# Fitting a minibinder to odorant-binding protein 99a

The surface this binder covers is built from several helices and the loops between them, with aromatic and aliphatic side chains lying among polar and charged ones. It belongs to general odorant-binding protein 99a from Sciaroidea, a group of flies.

The target sequence is: MKYFIFTVLLAAMVYTDHDHWQIQTAENLQSYREVCVAEHGITPEQIAKYKSWNFPDDDKTHSYINCIFKKMGLFDDATGFNVDHLVLQLGQNQNKDEVKAKIEKCAEKNENNDSPAVWTYRGMKCFIGENLPLVQTSLKKSS

The 64-residue minibinder, with two helices and a short tail, starts as: QSSSKSEEEKEAEEMQDMWDFMKKLLKELEKKKKGGKGNKDEIEELIITIRMMMFFQRMFMPPQ

Co-folded model of the target and the binder:
């Protein structure tokens, strides 16, 4: 079976007519992380924190997260979070209305006029942090 | 011998354990969804939530 042929066809089918954006692959993410680490001077100490789900409230972390979101086509500094792209990226083989509802709770407008980096970070913290305590509690109970 | 661990090593082990737990939980929830046991709406909500958390973690820095 030639799986790489099907992957190319699926990418082409998504890339039609109104938007050049395509669902991002694991290889795309790896490239964006490398570029954003270099671009924003992310240190090995900071990388170790990120691997531990620790994203400190500092300027370099804000910029790194903003860089990744923008490379992924999920955020624009002028218009904010791209809900349609987020739903497509996260909602594969899922109920997209339910995915959209969860995304919209955290993909807020920039009513406080934060910098784009801070705006992106606030959304990321919402996407991850709202459910992290529940998972951590379940992990402690099952151990 | 590994008789002592730094705080950083302990934190990394805890986060790897959480990642492994979420993977196992996701598998269990998907089995329950297919088997029709439990409240399907609640099960699907949890599946979406866990996939979102795991996606964003991988997006910024993948665990092991």
């Amino acid at each position: 079976m030639k799986y790489f042929i099907f992957t190319v066809l699926l990418a082409a089918m998504v890339y039609t007519d109104h938007d050049h954006w395509q669902i991002q692959t694991a290889e795309n993410l790896q490239s964006y992380r490398e570029v954003c680490v270099a671009e924003h001077g992310i240190t090995p100490e900071q990388i170790a924190k990120y691997k531990s789900w620790n994203f400190p409230d500092d300027d370099k972390t804000h910029s790194y997260i903003n860089c990744i979101f923008k490379k992924m086509g999920l955020f624009d500094d002028a218009t904010g979070f791209n809900v349609d792209h987020l739903v497509l990226q996260l909602g594969q083989n899922q109920n997209k209305d339910e995915v959209k509802a969860k995304i919209e709770k955290c993909a807020e407008k920039n009513e406080n006029n934060d910098s784009p980096a801070v705006w992106t970070y606030r959304g990321m913290k919402c996407f991850i942090g709202e459910n992290l305590p529940l998972v951590q509690t379940s992990l402690k109970k099952s151990s | 011998q590994s008789s002592s661990k730094s705080e950083e090593e302990k934190e990394a082990e805890e986060m790897q354990d959480m990642w492994d737990f979420m993977k196992k939980l996701l598998k269990e929830l998907e089995k329950k969804k297919k088997g029709g046991k439990g409240n399907k709406d609640e099960i699907e909500e949890l599946i979406i939530t866990i996939r979102m958390m795991m996606f964003f973690q991988r997006m910024f820095m993948p665990p092991q």

Every structure and binding outcome here comes from prediction, and none has been measured. Each mutant applies several script-chosen changes to the binder and is compared with the baseline, the best design up to that point.

## Isoleucine 48 to leucine, methionine 52 to leucine, methionine 61 to tryptophan

This mutant is disfavored by the calculation. In the baseline, binder Ile48 and Met52 sit on the second helix beside target Lys102, while Met61 in the tail rests against target Ile47, Tyr50 and Lys51. Tryptophan may be too bulky there, but the mutant has no reliable placement on the target, so the cause stays open.

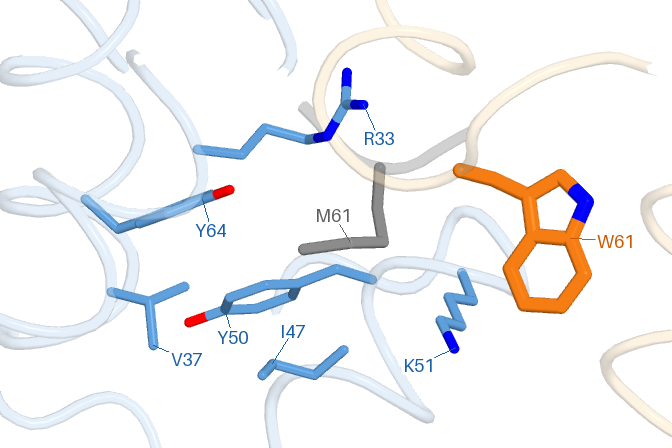
Methionine 61 to tryptophan, with the old side chain gray, the new one orange, and target residues including Ile47, Tyr50 and Lys51 blue. Here and below, any dashes link polar atoms that lie close in one sampled model; a bond that most other predictions lack is treated as absent in the text.

## Methionine 22 to leucine, phenylalanine 56 to leucine, methionine 59 to leucine

These changes are predicted to be harmful, and the starting design remains the baseline. Binder Met22 normally touches target Trp53 and Val135, while Phe56 and Met59 occupy a hydrophobic patch around target Phe69. Leucine keeps the oily character but alters the shape, which may spoil the fit. No trustworthy complex emerges to check this.

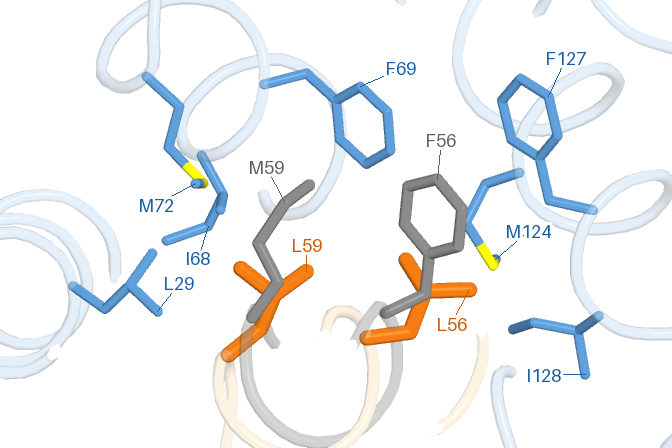
Methionine 59 and phenylalanine 56 to leucine, near target Phe69, Met72 and Phe127.

## Alanine 12 to glutamate, glutamate 44 to serine, methionine 59 to alanine

The calculation strongly favors this mutant, which becomes the baseline. Binder Ala59 keeps target Leu29 and Met72 but gives up methionine's reach to Ile68, Phe69 and Leu74. Meanwhile, the second helix gains contacts with target Ile103 and Ile128, so the smaller residue may let it settle differently.

Serine at binder position 44 removes a negative charge beside target Glu98, plausibly easing repulsion. Binder Glu12 has no consistent partner in this model. The credit cannot be divided among the changes.

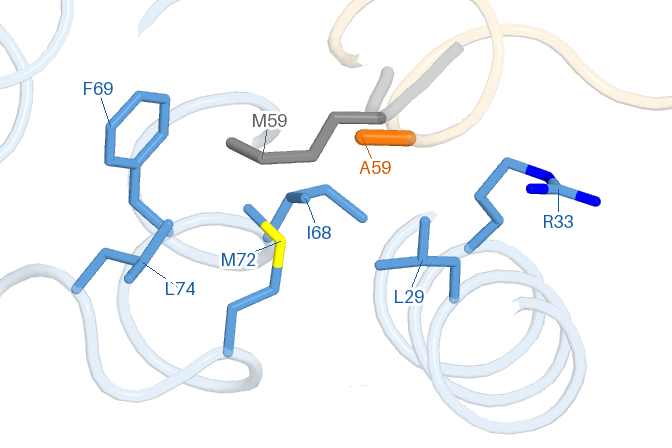
Methionine 59 to alanine, with target Leu29, Ile68, Phe69, Met72 and Leu74.

## Methionine 22 to leucine, methionine 53 to leucine, arginine 58 to valine

This combination is predicted to be very damaging and is dropped. Binder Leu22, like the methionine before it, only grazes the target. Binder Leu53 retains target Trp53 and Ile128 but loses Leu132, while Val58 picks up target Ala26 and Leu29. Elsewhere, target Trp53 loses its contact with binder Met18 and its hydrogen bond with binder Gln57, which may explain the decline.

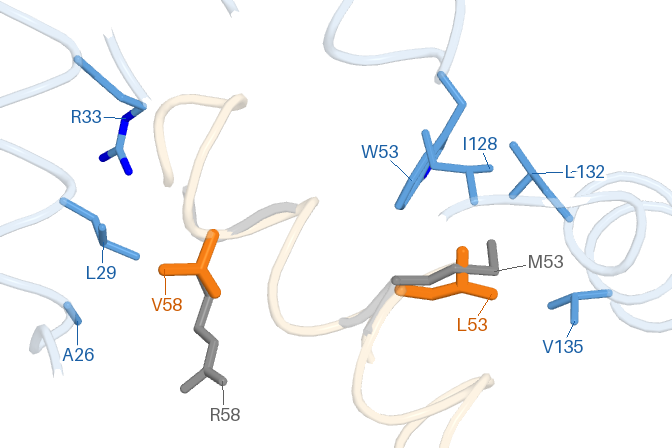
Methionine 53 to leucine and arginine 58 to valine, with target Ala26, Leu29, Trp53 and Ile128.

## Methionine 18 to phenylalanine, isoleucine 48 to leucine, threonine 49 to serine, methionine 53 to leucine

Together these are predicted to be helpful, and all are carried forward. On the first helix, binder Phe18 keeps methionine's neighbors and adds target Leu132, its ring a plausible match for the hydrophobic surface by target Trp53. Binder Leu48 exchanges target Glu98 for the nonpolar Leu90, and Ser49 hydrogen-bonds to target Asn131 where threonine bonded to Lys102.

Binder Leu53 lies against target Trp53, Asn131, Leu132 and Val135. The same leucine appears in the preceding, rejected mutant, a reminder that a group's result is no verdict on each member.

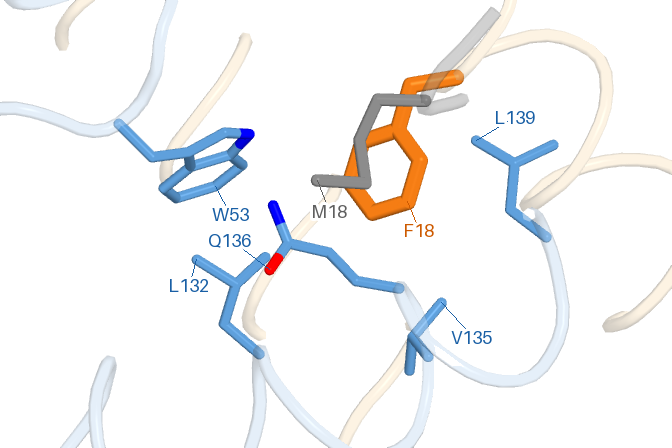
Methionine 18 to phenylalanine, among target Trp53, Leu132, Val135, Gln136 and Leu139.

## Serine 49 to leucine, methionine 61 to tryptophan, proline 62 to tryptophan

The mutant is heavily disfavored by the calculation, which cannot place it with confidence. Leucine cannot make binder Ser49's side-chain hydrogen bond to target Asn131. In the baseline tail, Met61 and Pro62 already fit around target Lys51, so adjacent tryptophans may crowd that surface.

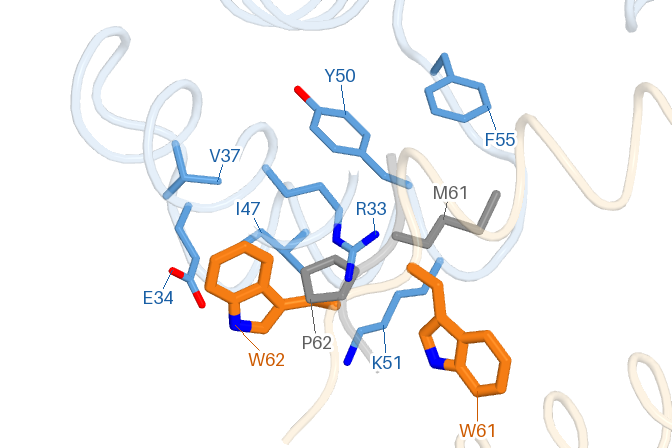
Proline 62 and methionine 61 to tryptophan, near target Arg33, Ile47, Tyr50 and Lys51.

## Phenylalanine 18 to tyrosine, glutamate 45 to glutamine, arginine 58 to aspartate

These changes are predicted to be very harmful. Binder Tyr18 keeps only target Leu139 from phenylalanine's broad footprint, perhaps because its hydroxyl is awkward to bury. The baseline's salt bridge from binder Glu12 to target Lys51 also disappears. Binder Gln45 stays with target Lys102, now through a hydrogen bond, and Asp58 preserves the backbone bond to target Arg33, though their altered charges could matter too.

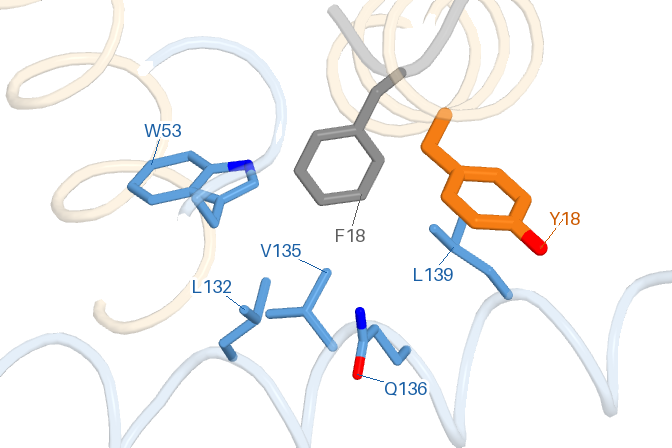
Phenylalanine 18 to tyrosine, with target Trp53, Leu132, Val135 and Leu139.

## Leucine 48 to threonine, phenylalanine 55 to methionine, alanine 59 to glutamine

The calculation strongly disfavors this set and yields no dependable complex. In the baseline, binder Leu48 and Phe55 both meet target Leu90, and Ala59 touches target Leu29. Threonine and glutamine bring polar groups to largely oily sites, while methionine removes a ring. Any of these could contribute.

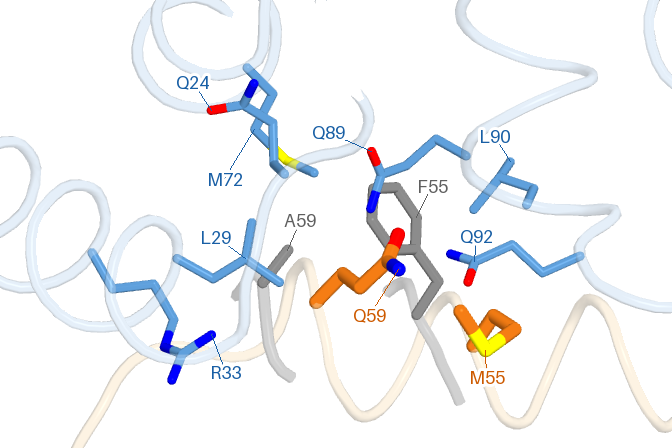
Alanine 59 to glutamine and phenylalanine 55 to methionine, near target Leu29, Met72 and Leu90.

## Phenylalanine 18 to proline, arginine 58 to tyrosine, alanine 59 to methionine, methionine 61 to glutamate

This mutant is predicted to be highly damaging. Binder Pro18 retains only target Trp53, and proline tends to disrupt helices. Binder Glu61 loses methionine's contacts with the target's aromatic Tyr50, Trp53 and Phe55. These losses appear to outweigh any benefit from binder Tyr58 reaching target Ala26 and Leu29, or Met59 reaching target Ile68, Phe69 and Met72.

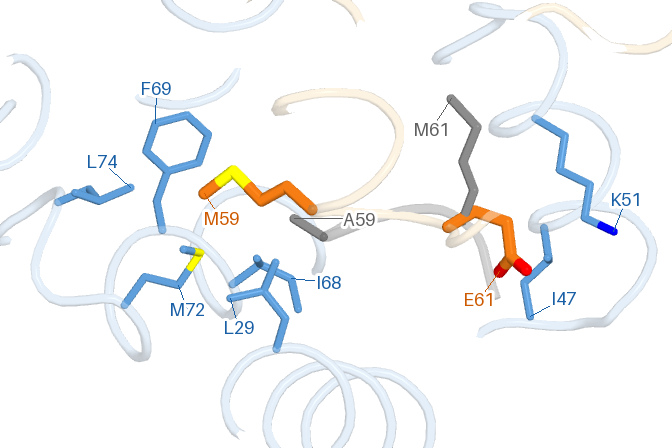
Alanine 59 to methionine and methionine 61 to glutamate, with target Ile47, Lys51, Phe69 and Met72.

## Leucine 46 to methionine, phenylalanine 55 to leucine, arginine 58 to valine

The trio is predicted to be advantageous and enters the baseline. Where binder Leu46 only brushed target Val135, the longer Met46 lies against both Leu134 and Val135. Binder Leu55 keeps target Leu29, Gln89 and Leu90, while letting go of Met72 and Leu74.

Binder Val58 adds target Ala26 and Leu29 and preserves the backbone bond to Arg33. Wider hydrophobic coverage along the second helix is a reasonable explanation, though no change is tested alone.

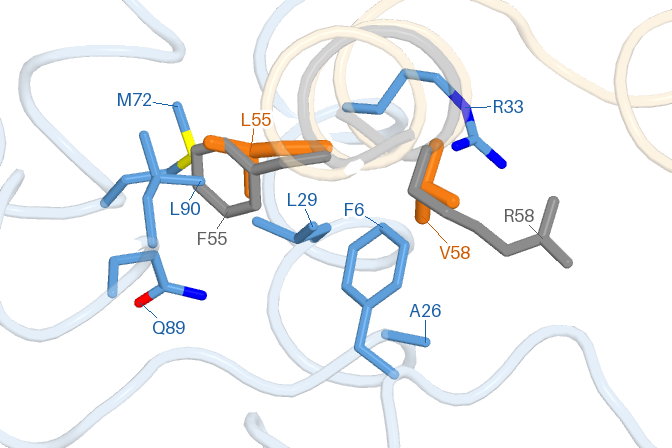
Phenylalanine 55 to leucine and arginine 58 to valine, with target Ala26, Leu29, Arg33 and Leu90.

## Serine 4 to glycine, glutamate 45 to aspartate, proline 62 to glycine

These changes are predicted to be tolerated, with no clear gain, so the baseline stands. Binder position 4 has no lasting target contact either way. Binder Asp45 loses target Leu134 but keeps the salt bridge to Lys102. Binder Gly62 gives up most of proline's contacts, a loss perhaps offset by new hydrogen bonds from binder Lys33 and Ser44 to target Gln94.

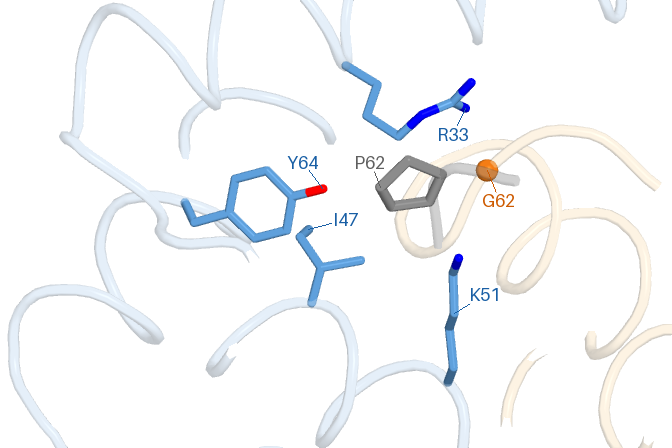
Proline 62 to glycine, near target Arg33, Ile47 and Lys51.

## Glutamine 16 to tyrosine, methionine 46 to serine, leucine 48 to isoleucine, valine 58 to glutamate

This set is sharply disfavored by the calculation. Binder position 16 stays off the interface, but the other changes all shed hydrophobic contacts, the likely cost. Binder Ser46 no longer reaches target Leu134 and Val135, Ile48 trades target Leu90 for Gln94, and Glu58 leaves target Ala26 and Leu29.

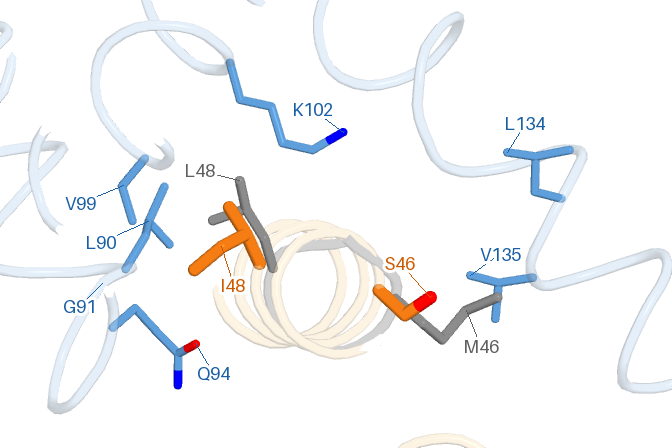
Leucine 48 to isoleucine and methionine 46 to serine, with target Leu90, Val99, Leu134 and Val135.

## Phenylalanine 21 to tryptophan, glutamine 57 to leucine, methionine 61 to valine

The changes are predicted to be harmful. Binder Trp21 keeps target Val135, Ser138 and Leu139, and Leu57 stays on target Trp53, so their contacts explain little. The shorter Val61 holds target Tyr50 and Lys51 but misses the target's Trp53 and Phe55, suggesting that methionine's reach is useful.

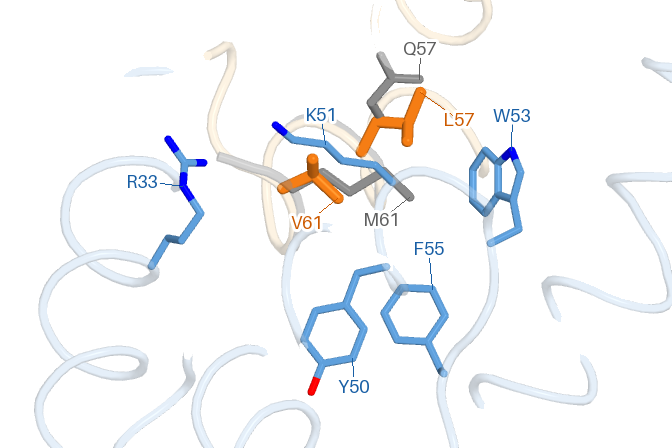
Methionine 61 to valine and glutamine 57 to leucine, beside target Tyr50, Lys51, Trp53 and Phe55.

## Isoleucine 50 to valine, leucine 53 to proline, proline 62 to leucine

This combination is predicted to be severely damaging. Binder Ile50 and Leu53 ordinarily share target Val135, and Pro62 rests on target Arg33 and Ile47. The main suspect is proline within the second helix, since it cannot donate a backbone hydrogen bond. Without a credible bound arrangement, that remains an inference.

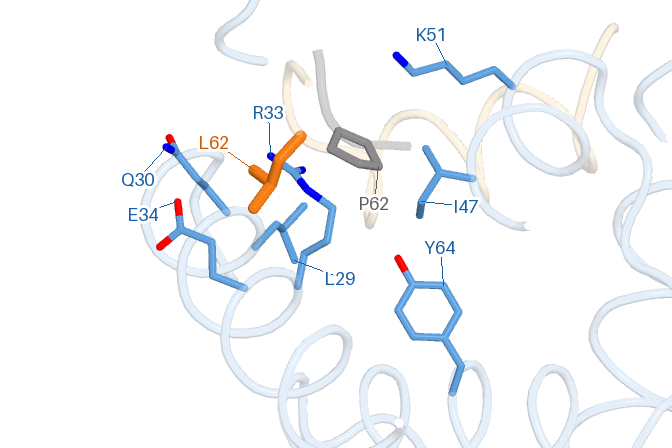
Proline 62 to leucine, with the mutant overlaid on the baseline's pose near target Arg33, Ile47 and Lys51.

## Tryptophan 19 to valine, methionine 52 to aspartate, valine 58 to glutamine

The calculation strongly disfavors this mutant and leaves its position on the target uncertain. Binder Met52 normally sits against target Leu90 and Phe127, where burying aspartate's charge would probably be costly. Glutamine puts a polar group where binder Val58 meets target Ala26 and Leu29. Binder Trp19 has no regular target partner, though it might support the binder's own fold.

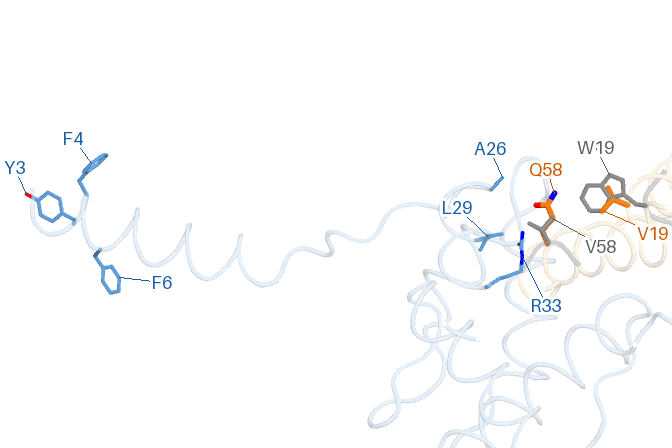
Valine 58 to glutamine and tryptophan 19 to valine, with target Phe6, Ala26, Leu29 and Arg33.

## Glutamine 16 to leucine, phenylalanine 21 to tryptophan, leucine 55 to isoleucine, phenylalanine 60 to lysine

These changes are predicted to be very harmful, and the binder shifts on the target. Binder Phe60 normally nestles among target Phe55, Tyr64, Ile65, Ile68, Phe69 and Met124. Lys60 finds no stable partner, probably because that pocket suits a charge poorly.

Binder Ile55 loses target Gln89 and Leu90 while gaining Met72, Trp21 trades target Val135 for Ser142, and position 16 remains uninvolved.

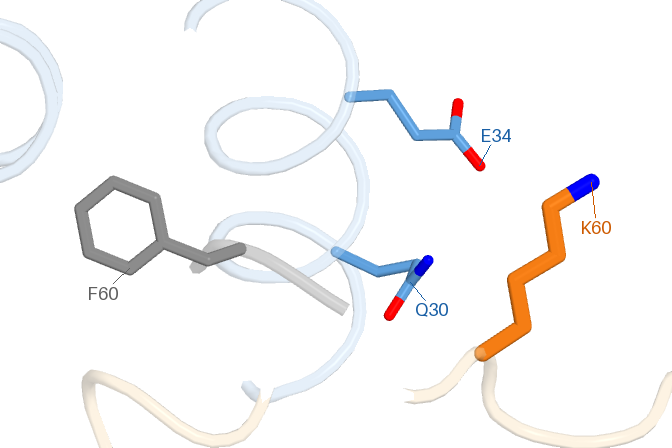
Phenylalanine 60 to lysine, with the old binder overlaid on the new pose near target Gln30 and Glu34.

## What this target wants from a binder

The best design overall is the baseline formed when Met46, Leu55 and Val58 join the earlier Glu12, Ser44, Ala59, Phe18, Leu48, Ser49 and Leu53. The calculation favors it far above the start and models its interface confidently.

Its sequence is: QSSSKSEEEKEEEEMQDFWDFMKKLLKELEKKKKGGKGNKDEISEMILSIRMLMLFQVAFMPPQ

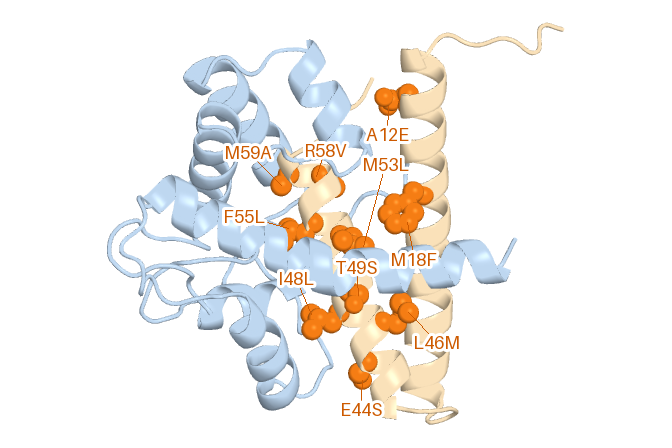
The final complex, with the target pale blue, the binder pale orange, and side chains that differ from the start as orange spheres.

The predictions favor a hydrophobic face along the binder's second helix and tail. Phenylalanines at 56 and 60 fill the region around target Phe69. Leucines at 48 and 55 and methionine at 52 gather around target Leu90, while leucine at 53 and a long, flexible methionine at 61 meet target Trp53. Compact nonpolar residues at 58 and 59 cover target Leu29. Methionine at 46 and the first helix's phenylalanines at 18 and 21 extend the interface over target Val135.

The favored designs also place acidic residues at binder 12 and 45 opposite target Lys51 and Lys102, a small hydrogen-bonding residue at 49 by target Asn131, and a neutral one at 44 near target Glu98.

Because the changes come in groups, the cautions are inferences. The predictions argue against proline at binder 18 or 53, tyrosine at 18, charges at 52, 60 or 61, polar replacements at 46, 48 or 58, and tryptophans in the tail.